# Substitutions in a minibinder against UDP-N-acetylmuramate--L-alanine ligase

The target was UDP-N-acetylmuramate--L-alanine ligase from Bacteroidota.

Target sequence: MDVNTLKSVYFIGAGGIGMSALVRYFLSKGKKVGGYDRTPSELTEKLIEEGAAIHYEESTELITDAFRDPATTLVVYTPAVPDTHKEFTYFRENGFEIHKRSQVLGMLTHAGKGLCVAGTHGKTTTSP

Starting binder sequence: SEESSDEEADLRLLMRFIGKELVLAAKKAAEEAGEEEMSEEELKAFYREKAKKLFDEPSATERALEIVMEVAEEMQ

Structure prediction before any mutation:
Amino acid sequence: MDVNTLKSVYFIGAGGIGMSALVRYFLSKGKKVGGYDRTPSELTEKLIEEGAAIHYEESTELITDAFRDPATTLVVYTPAVPDTHKEFTYFRENGFEIHKRSQVLGMLTHAGKGLCVAGTHGKTTTSP
Amino acid sequence: SEESSDEEADLRLLMRFIGKELVLAAKKAAEEAGEEEMSEEELKAFYREKAKKLFDEPSATERALEIVMEVAEEMQ
């Protein structure tokens, strides 16, 4: 999945400094951002004020239409959330691309390399 | 259950990625202003301004700035 073609990013486990920075990054790129977090916090309330559709109840009915197209939605999860979580199960069963935070960071890194290649048609092995 | 639960390591990876974007943005901003490059102080101010948008705590902003400066040096 190409980060540049994503329309939506959905976080299962939206709290913490690393996740909130990633949420803010995608918001800054004009993506729709939503998610679930177990525990309300000052941080997640700020993210909601900034435009993230975060909720605290484990319910697939709270997943809005912006996050129901597997072709344009990336799902990001934290390992602390069990794989029996209702929203995780929904996304898995409906063919969504689901990644850990570290995998998403790797995807962003590859998109950066792809941009360089597109701009110069250079190789990733161009040495100094 | 996970390879690493080290939130610091994940933060560093994110800031290295964003840092590359910020270095390129600084070059573009200098070009649009008709200048060849920013001074080190101007670059730090530019990067800090962008990092503040991602973090609430000043200590996290400064940690992010350190990482961005490392990336900037690597890209010279």
């Amino acid at each position: 999945m190409d980060v540049n073609t994503l329309k939506s990013v959905y976080f299962i486990g939206a709290g913490g400094i690393g996740m909130s920075a990633l949420v803010r990054y995608f918001l800054s790129k004009g993506k729709k951002v939503g998610g679930y977090d177990r525990t309300p916090s000052e941080l997640t309330e700020k993210l909601i004020e900034e435009g993230a559709a975060i909720h605290y109840e484990e319910s697939t009915e709270l997943i809005t239409d912006a996050f129901r197209d597997p072709a344009t939605t990336l799902v990001v999860y934290t390992p602390a959330v069990p794989d029996t979580h209702k929203e995780f199960t929904y996304f898995r069963e409906n063919g969504f691309e689901i990644h850990k935070r570290s995998q998403v960071l790797g995807m962003l890194t590859h998109a950066g390399k792809g941009l360089c290649v597109a701009g110069t048609h250079g190789k990733t092995t161009t040495s100094p | 259950s996970e390879e690493s639960s080290d939130e610091e390591a994940d933060l560093r990876l994110l800031m290295r990625f964003i840092g590359k974007e910020l270095v390129l943005a600084a070059k573009k901003a200098a070009e649009e202003a008709g200048e060849e490059e920013m001074s080190e102080e101007e670059l730090k101010a530019f990067y800090r301004e962008k990092a503040k948008k991602l973090f609430d705590e000043p200590s996290a902003t400064e940690r992010a700035l350190e990482i961005v400066m490392e990336v900037a040096e690597e890209m010279q």

All structures and binding effects described here were computed, not measured.

## Candidate 1: E to S at position 2, L to D at position 14

In the binder's first helix, E2 had no stable target contact, while L14 rested against target A21, L22 and L105. In this variant, predicted recognition of the target was far poorer than in the starting design, which remained the template, the design to build on and compare against. No reliable pose emerged. Placing a charge in a hydrophobic patch was the likelier cause, although neither substitution was tested alone.

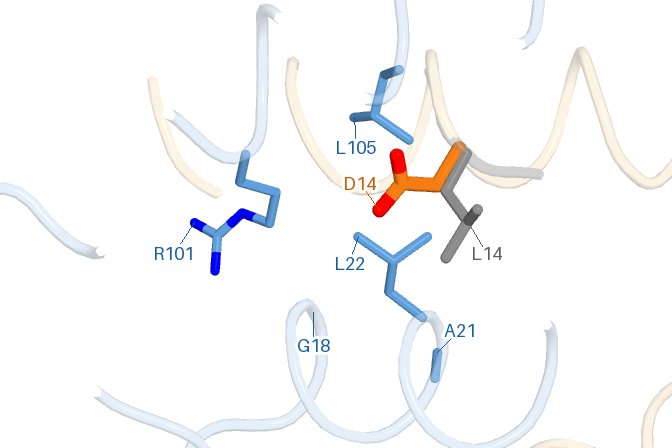
L to D at position 14, overlaid on the earlier pose near target A21, L22 and L105, with the old side chain gray, the new one orange and target residues blue. These views use one predicted model apiece and draw its polar contacts as dashes; a bond that most other predictions lack is treated as absent in the text.

## Candidate 2: E to G at position 21

Binder E21, in the first helix, lay against target Y25, hydrogen-bonded to it and formed a salt bridge with target K29. Glycine was predicted to render the binder less potent at binding than the template. The complex could not be modelled with confidence. Glycine offered no side chain for those interactions and may also have destabilized the helix.

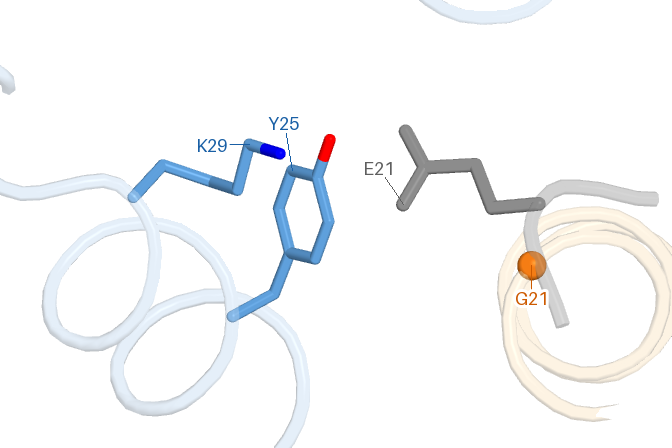
E to G at position 21, with target Y25 and K29.

## Candidate 3: I to V at position 18

Binder I18, in the first helix, touched target Y25. Valine seemed about inconsequential for predicted binding, and the template kept isoleucine. V18 still reached Y25, suggesting that a smaller beta-branched side chain sufficed.

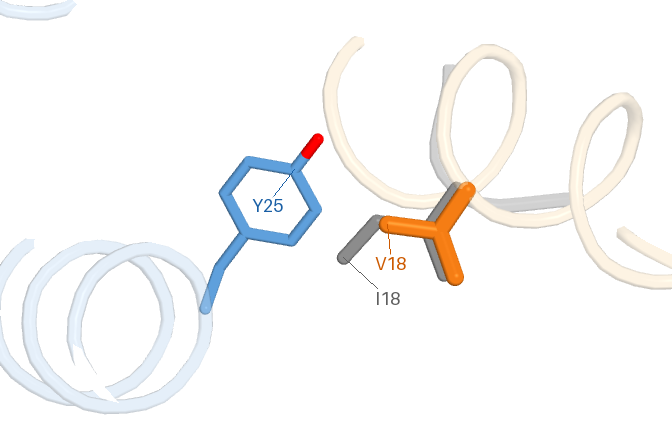
I to V at position 18, beside target Y25.

## Candidate 4: I to E at position 18, L to M at position 54

Binder I18 contacted target Y25, while L54, in the second helix, leaned on target R24 and hydrogen-bonded to it through the binder's backbone. When we introduced both substitutions, we saw much looser predicted binding. No dependable pose was found. Glutamate may have been a poor partner for the tyrosine ring, but its effect could not be separated from that of methionine.

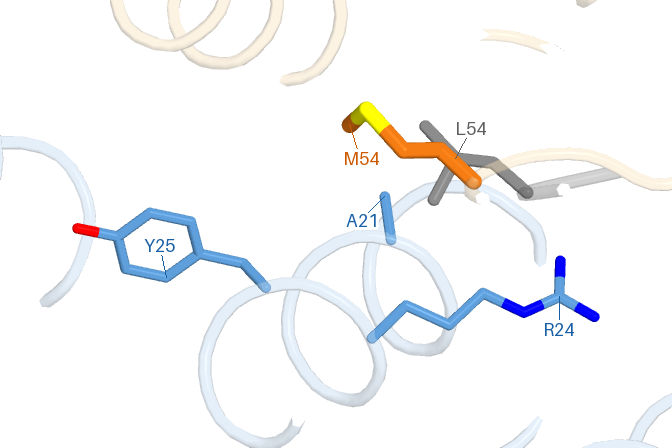
L to M at position 54, with target A21, R24 and Y25.

## Candidate 5: D to E at position 6, D to P at position 56

Binder D6, in the first helix, had no lasting contact. Loop residue D56 formed salt bridges with target R24 and K46 and lay against the latter. In this variant, predicted recognition improved, and both substitutions entered the template.

E6 grazed target R101, and P56 rested on R24. Binder E7 gained packing against R101, and binder L11 against target I17. Meanwhile, binder E7 and F55 lost their packing with I17, and L54 lost its hydrogen bond to R24. Proline may have stiffened the loop enough to outweigh the lost salt bridges, though E6 could also have contributed.

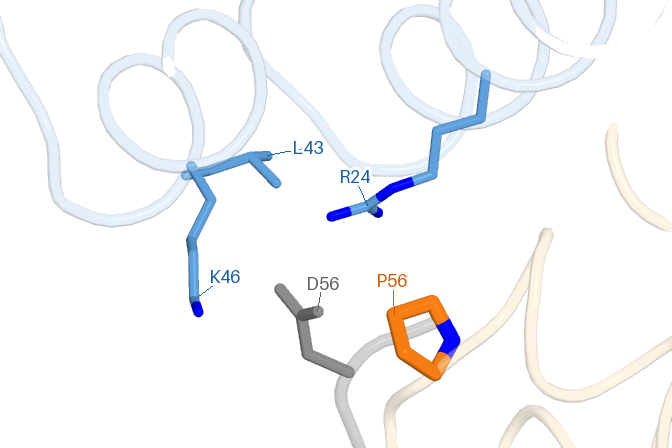
D to P at position 56, with target R24, L43 and K46.

## Candidate 6: E to D at position 3, F to V at position 55

Binder E3, in the first helix, made no consistent contact, and loop residue F55 touched target A21. The pair rendered the modelled binder less potent at binding than the template. D3 stayed unengaged, and V55 met target I17 instead of A21. Binder E7, D10 and E21 lost packing with target R101, S102 and Y25, respectively. The phenyl ring may therefore have helped seat the wider interface.

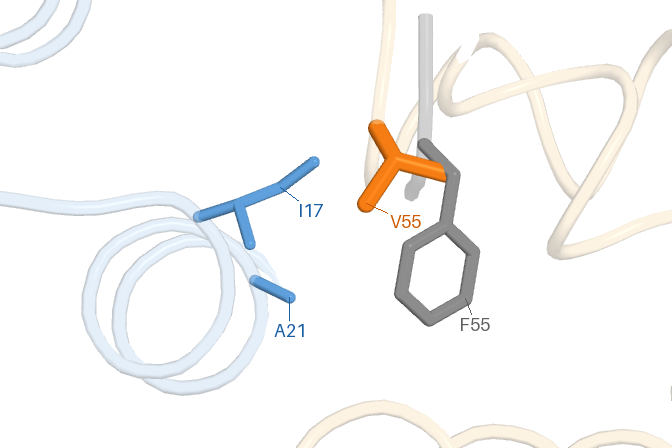
F to V at position 55, with target I17 and A21.

## Candidate 7: I to F at position 18, S to K at position 59

Binder I18 lay against target Y25, while S59, in the third helix, had no regular partner on the target. Together, the substitutions seemed unfavorable to predicted binding. F18 still touched Y25 and K59 remained free, but the binder shifted. Accommodating the larger ring may have disturbed the fit, though the contacts alone did not explain the loss.

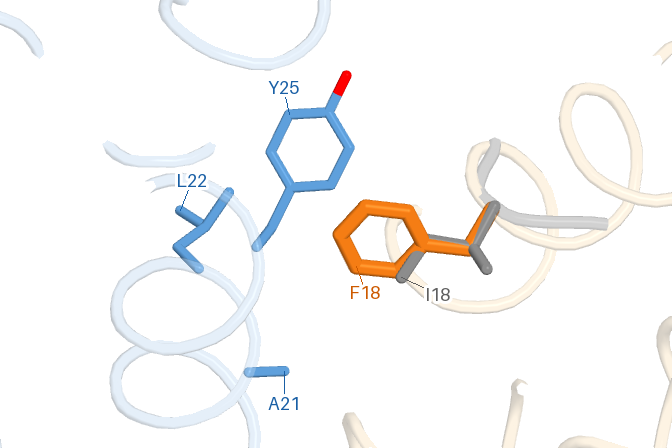
I to F at position 18, with the old binder overlaid on the new pose near target A21, L22 and Y25.

## Candidate 8: L to Y at position 11, F to A at position 17

In the binder's first helix, L11 touched target I17, and F17 covered target Y25, L108 and T109. Introducing both substitutions gave much looser computed binding. The binder's placement became uncertain. Alanine probably left hydrophobic surface uncovered, and tyrosine may have crowded target I17.

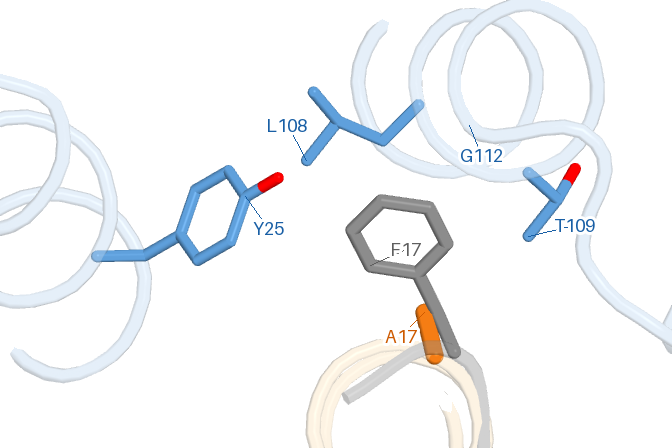
F to A at position 17, with target Y25, L108 and T109.

## Candidate 9: D to T at position 10, L to Y at position 24

Binder D10, in the first helix, formed a salt bridge with target R101 and nestled against R101, S102 and L105. Binder L24, further along, had no stable contact. In this variant, predicted recognition was far poorer than in the template. No trustworthy pose resulted. Losing the charge that paired with R101 was a plausible cause, although tyrosine might also have disturbed the binder's fold.

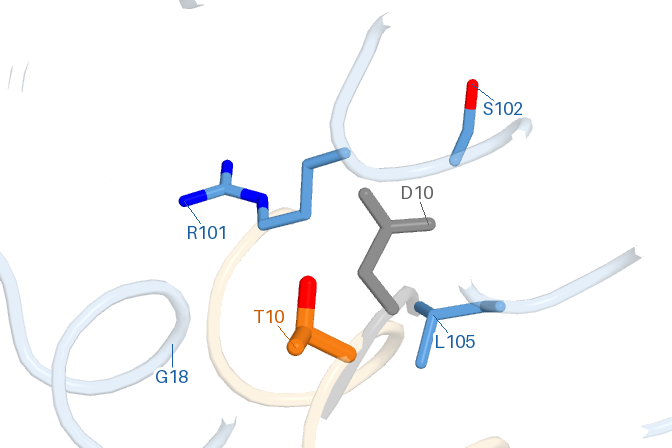
D to T at position 10, with target R101, S102 and L105.

## Candidate 10: K to V at position 20

Binder K20, in the first helix, did not consistently reach the target. Valine was predicted to leave the binder about equally potent at binding, and it was not carried forward. V20 touched target C116 in a shifted pose, so a new contact did not necessarily bring a net gain.

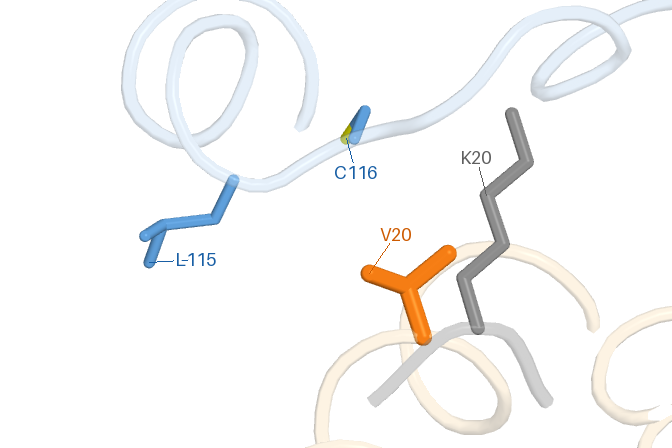
K to V at position 20, with target L115 and C116.

## Candidate 11: E to Y at position 6, E to M at position 7

Binder E6 only brushed target R101, whereas E7 lay against it and hydrogen-bonded to the backbone of target G18. The pair seemed strongly unfavorable to predicted binding. The binder had no well-defined placement. Methionine could not replace the carboxylate as a hydrogen-bond acceptor, and removing negative charge near R101 may have added to the cost.

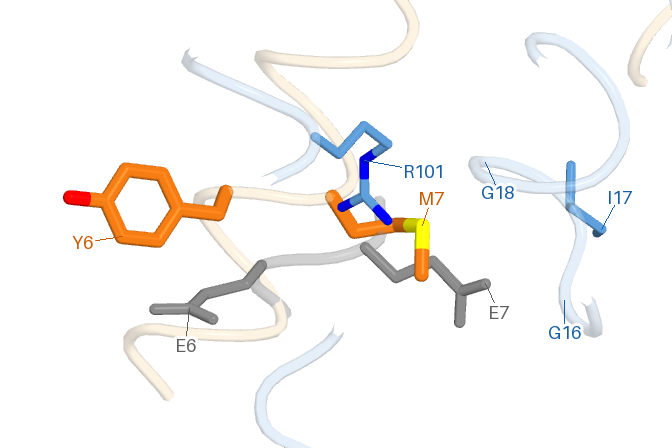
E to M at position 7 and E to Y at position 6, with target G16, I17, G18 and R101.

## Candidate 12: D to K at position 10, E to L at position 21

Binder D10 and E21 formed salt bridges with target R101 and K29, respectively. When we replaced both, we saw much looser predicted binding. No reliable complex emerged. Lysine probably repelled R101, while leucine could neither pair with K29 nor hydrogen-bond to target Y25.

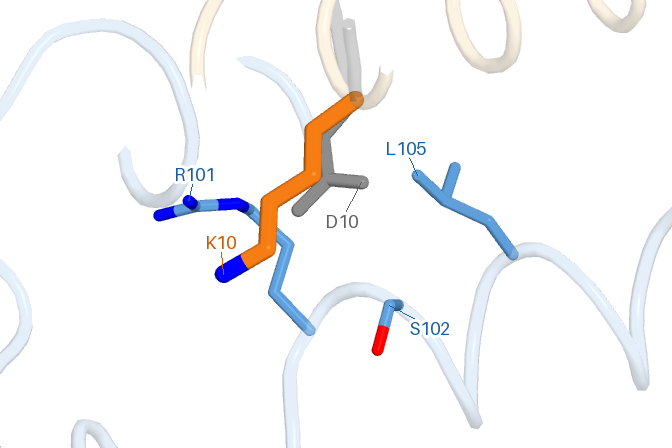
D to K at position 10, overlaid on the earlier pose near target R101, S102 and L105.

## Candidate 13: E to L at position 21, L to M at position 54

Binder E21 engaged target Y25 and K29, and binder L54 rested on target R24. In this variant, computed recognition was far poorer than in the template. The pose was unresolved. Loss of the glutamate's polar interactions fitted the earlier glycine result, but methionine may have shared the responsibility.

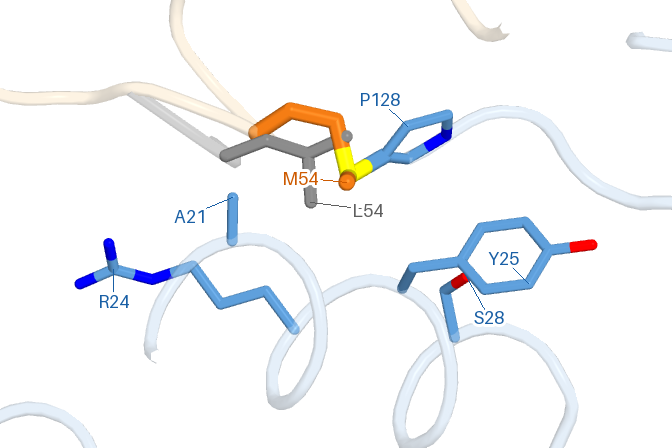
L to M at position 54, with target R24, Y25 and S28.

## Candidate 14: L to I at position 11, L to E at position 14

Binder L11 touched target I17, and L14 sat among target A21, L22 and L105. The pair was predicted to render the binder far less potent at binding than the template. It could not be placed with confidence. As with aspartate earlier, burying an acid at position 14 looked more costly than the conservative change at position 11.

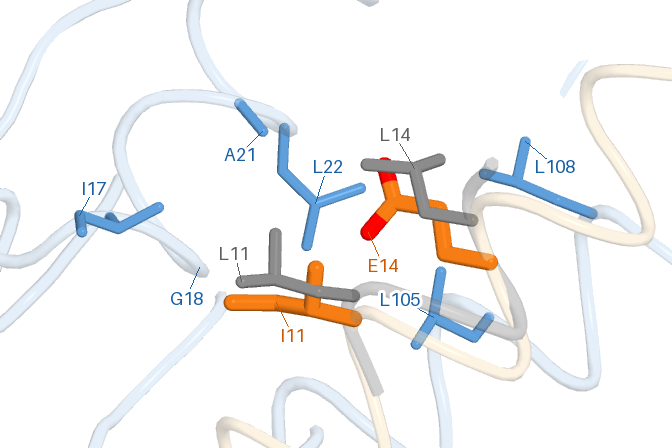
L to E at position 14 and L to I at position 11, overlaid on the earlier pose near target I17, A21, L22 and L105.

## Candidate 15: F to L at position 17, E to A at position 42

Binder F17 contacted target Y25, L108 and T109, while E42, in the second helix, had no persistent contact. The pair seemed favorable to predicted binding, and both substitutions joined the template. In a shifted pose, L17 kept Y25 and L108 but not T109, and A42 stayed unengaged. Leucine may have fitted more comfortably, or alanine may have stabilized its helix; the contacts did not settle which.

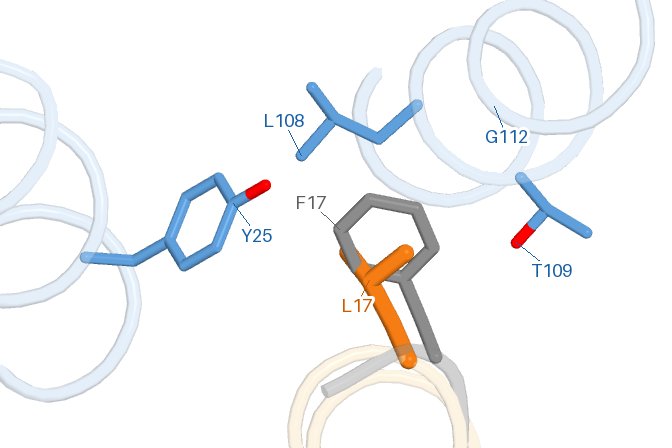
F to L at position 17, with target Y25, L108 and T109.

## Candidate 16: D to Y at position 10, I to L at position 18

Binder D10 paired with target R101 and touched S102 and L105, while binder I18 met target Y25. Introducing both substitutions gave looser predicted binding than the template's.

The pose moved, and Y10 hydrogen-bonded to the backbone of target G18 and lay against G18, R101 and L105. L18 made no stable contact. Binder E7 traded its G18 contacts and R101 packing for a salt bridge with R101, while binder L54 and F55 gained target Y25 and I17, respectively. Tyrosine apparently displaced E7, and the new contacts seemed not to repay the losses.

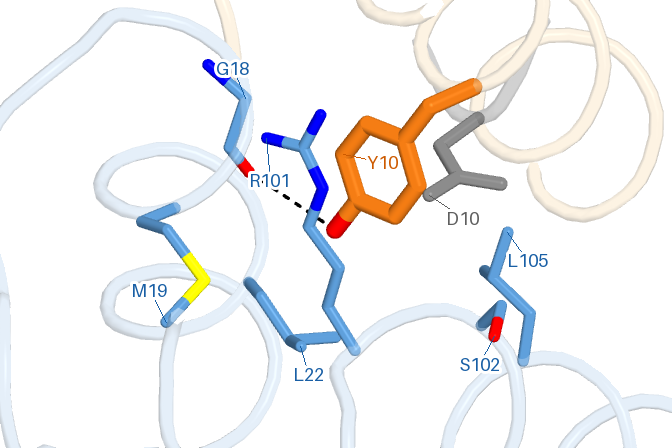
D to Y at position 10, with target G18, R101 and L105.

## Candidate 17: L to V at position 17, F to W at position 55

Binder L17 spanned target Y25 and L108, and F55 touched target A21. In this variant, predicted recognition was far poorer than in the template. V17 reached only L108, while W55 kept A21. Binder E7 and L11 lost packing with target R101 and G18, respectively. Valine may have been too short, tryptophan too bulky, or both.

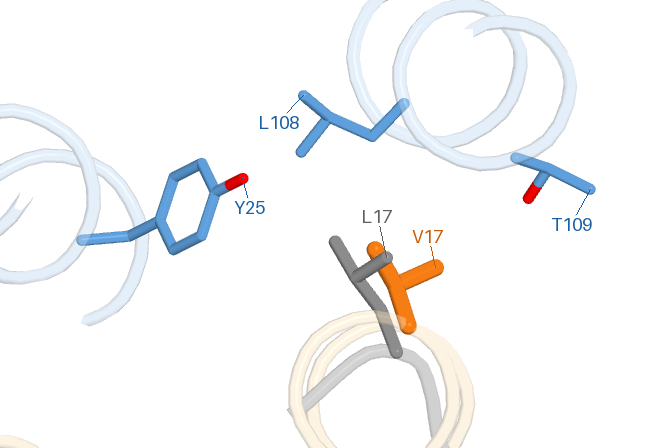
L to V at position 17, with target Y25, L108 and T109.

## Candidate 18: A to L at position 60

Binder A60, in the third helix, had no sustained contact with the target. Leucine was predicted to render the binder more potent at binding than the template, and it was kept. L60 reached target I17, so the longer side chain probably helped by covering hydrophobic surface beyond alanine's reach.

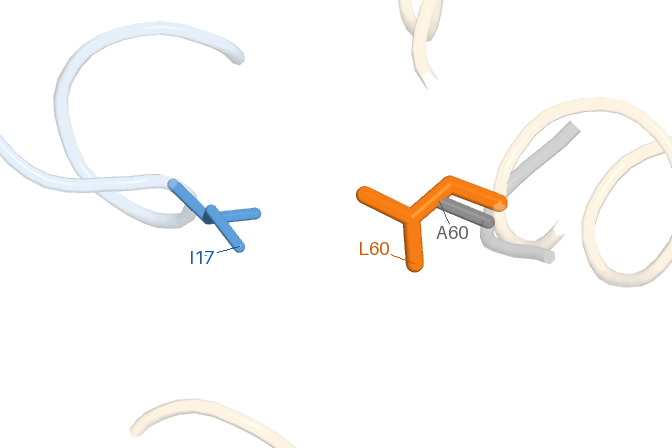
A to L at position 60, beside target I17.

## The final design and what the target favored

Candidate 18 was the best overall, with far better predicted binding than the start. It carried E6, L17, A42, P56 and L60.

Final binder sequence: SEESSEEEADLRLLMRLIGKELVLAAKKAAEEAGEEEMSEEALKAFYREKAKKLFPEPSLTERALEIVMEVAEEMQ

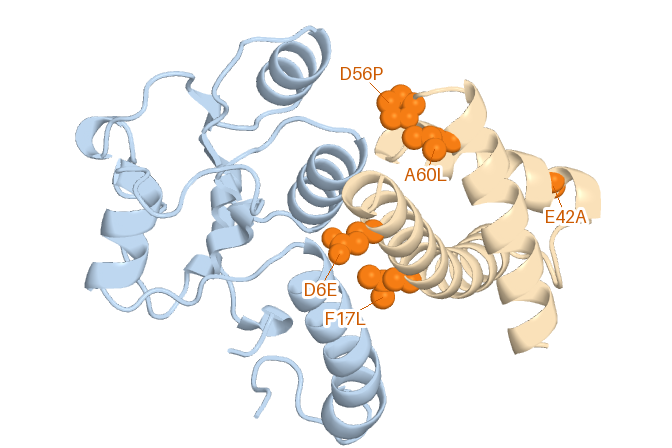
The final complex, with the target pale blue, the binder pale orange and side chains that differ from the start as orange spheres.

The predictions favored a hydrophobic stripe along the binder's first helix. L14 sat among target A21, L22, Y25 and L105, with L11 on target I17 and G18, and L17 across target Y25 and L108. Isoleucine or valine suited binder position 18, beside Y25. Acids flanked this stripe: binder E7 met the backbone of target I17 and G18, D10 paired with target R101, and E21 engaged target Y25 and K29. Beyond that helix, the favored contacts were nonpolar, with binder L54 and P56 on target R24, F55 on target A21, and L60 on target I17.

The predictions argued against acids at binder positions 14 and 18, loss of the acids at 7, 10 and 21, side chains smaller than leucine at 17, phenylalanine or leucine at 18, and valine or tryptophan at 55. Most of these warnings came from paired substitutions and remained tentative. The preferences for glutamate over glycine at 21 and leucine over alanine at 60 had the support of single substitutions.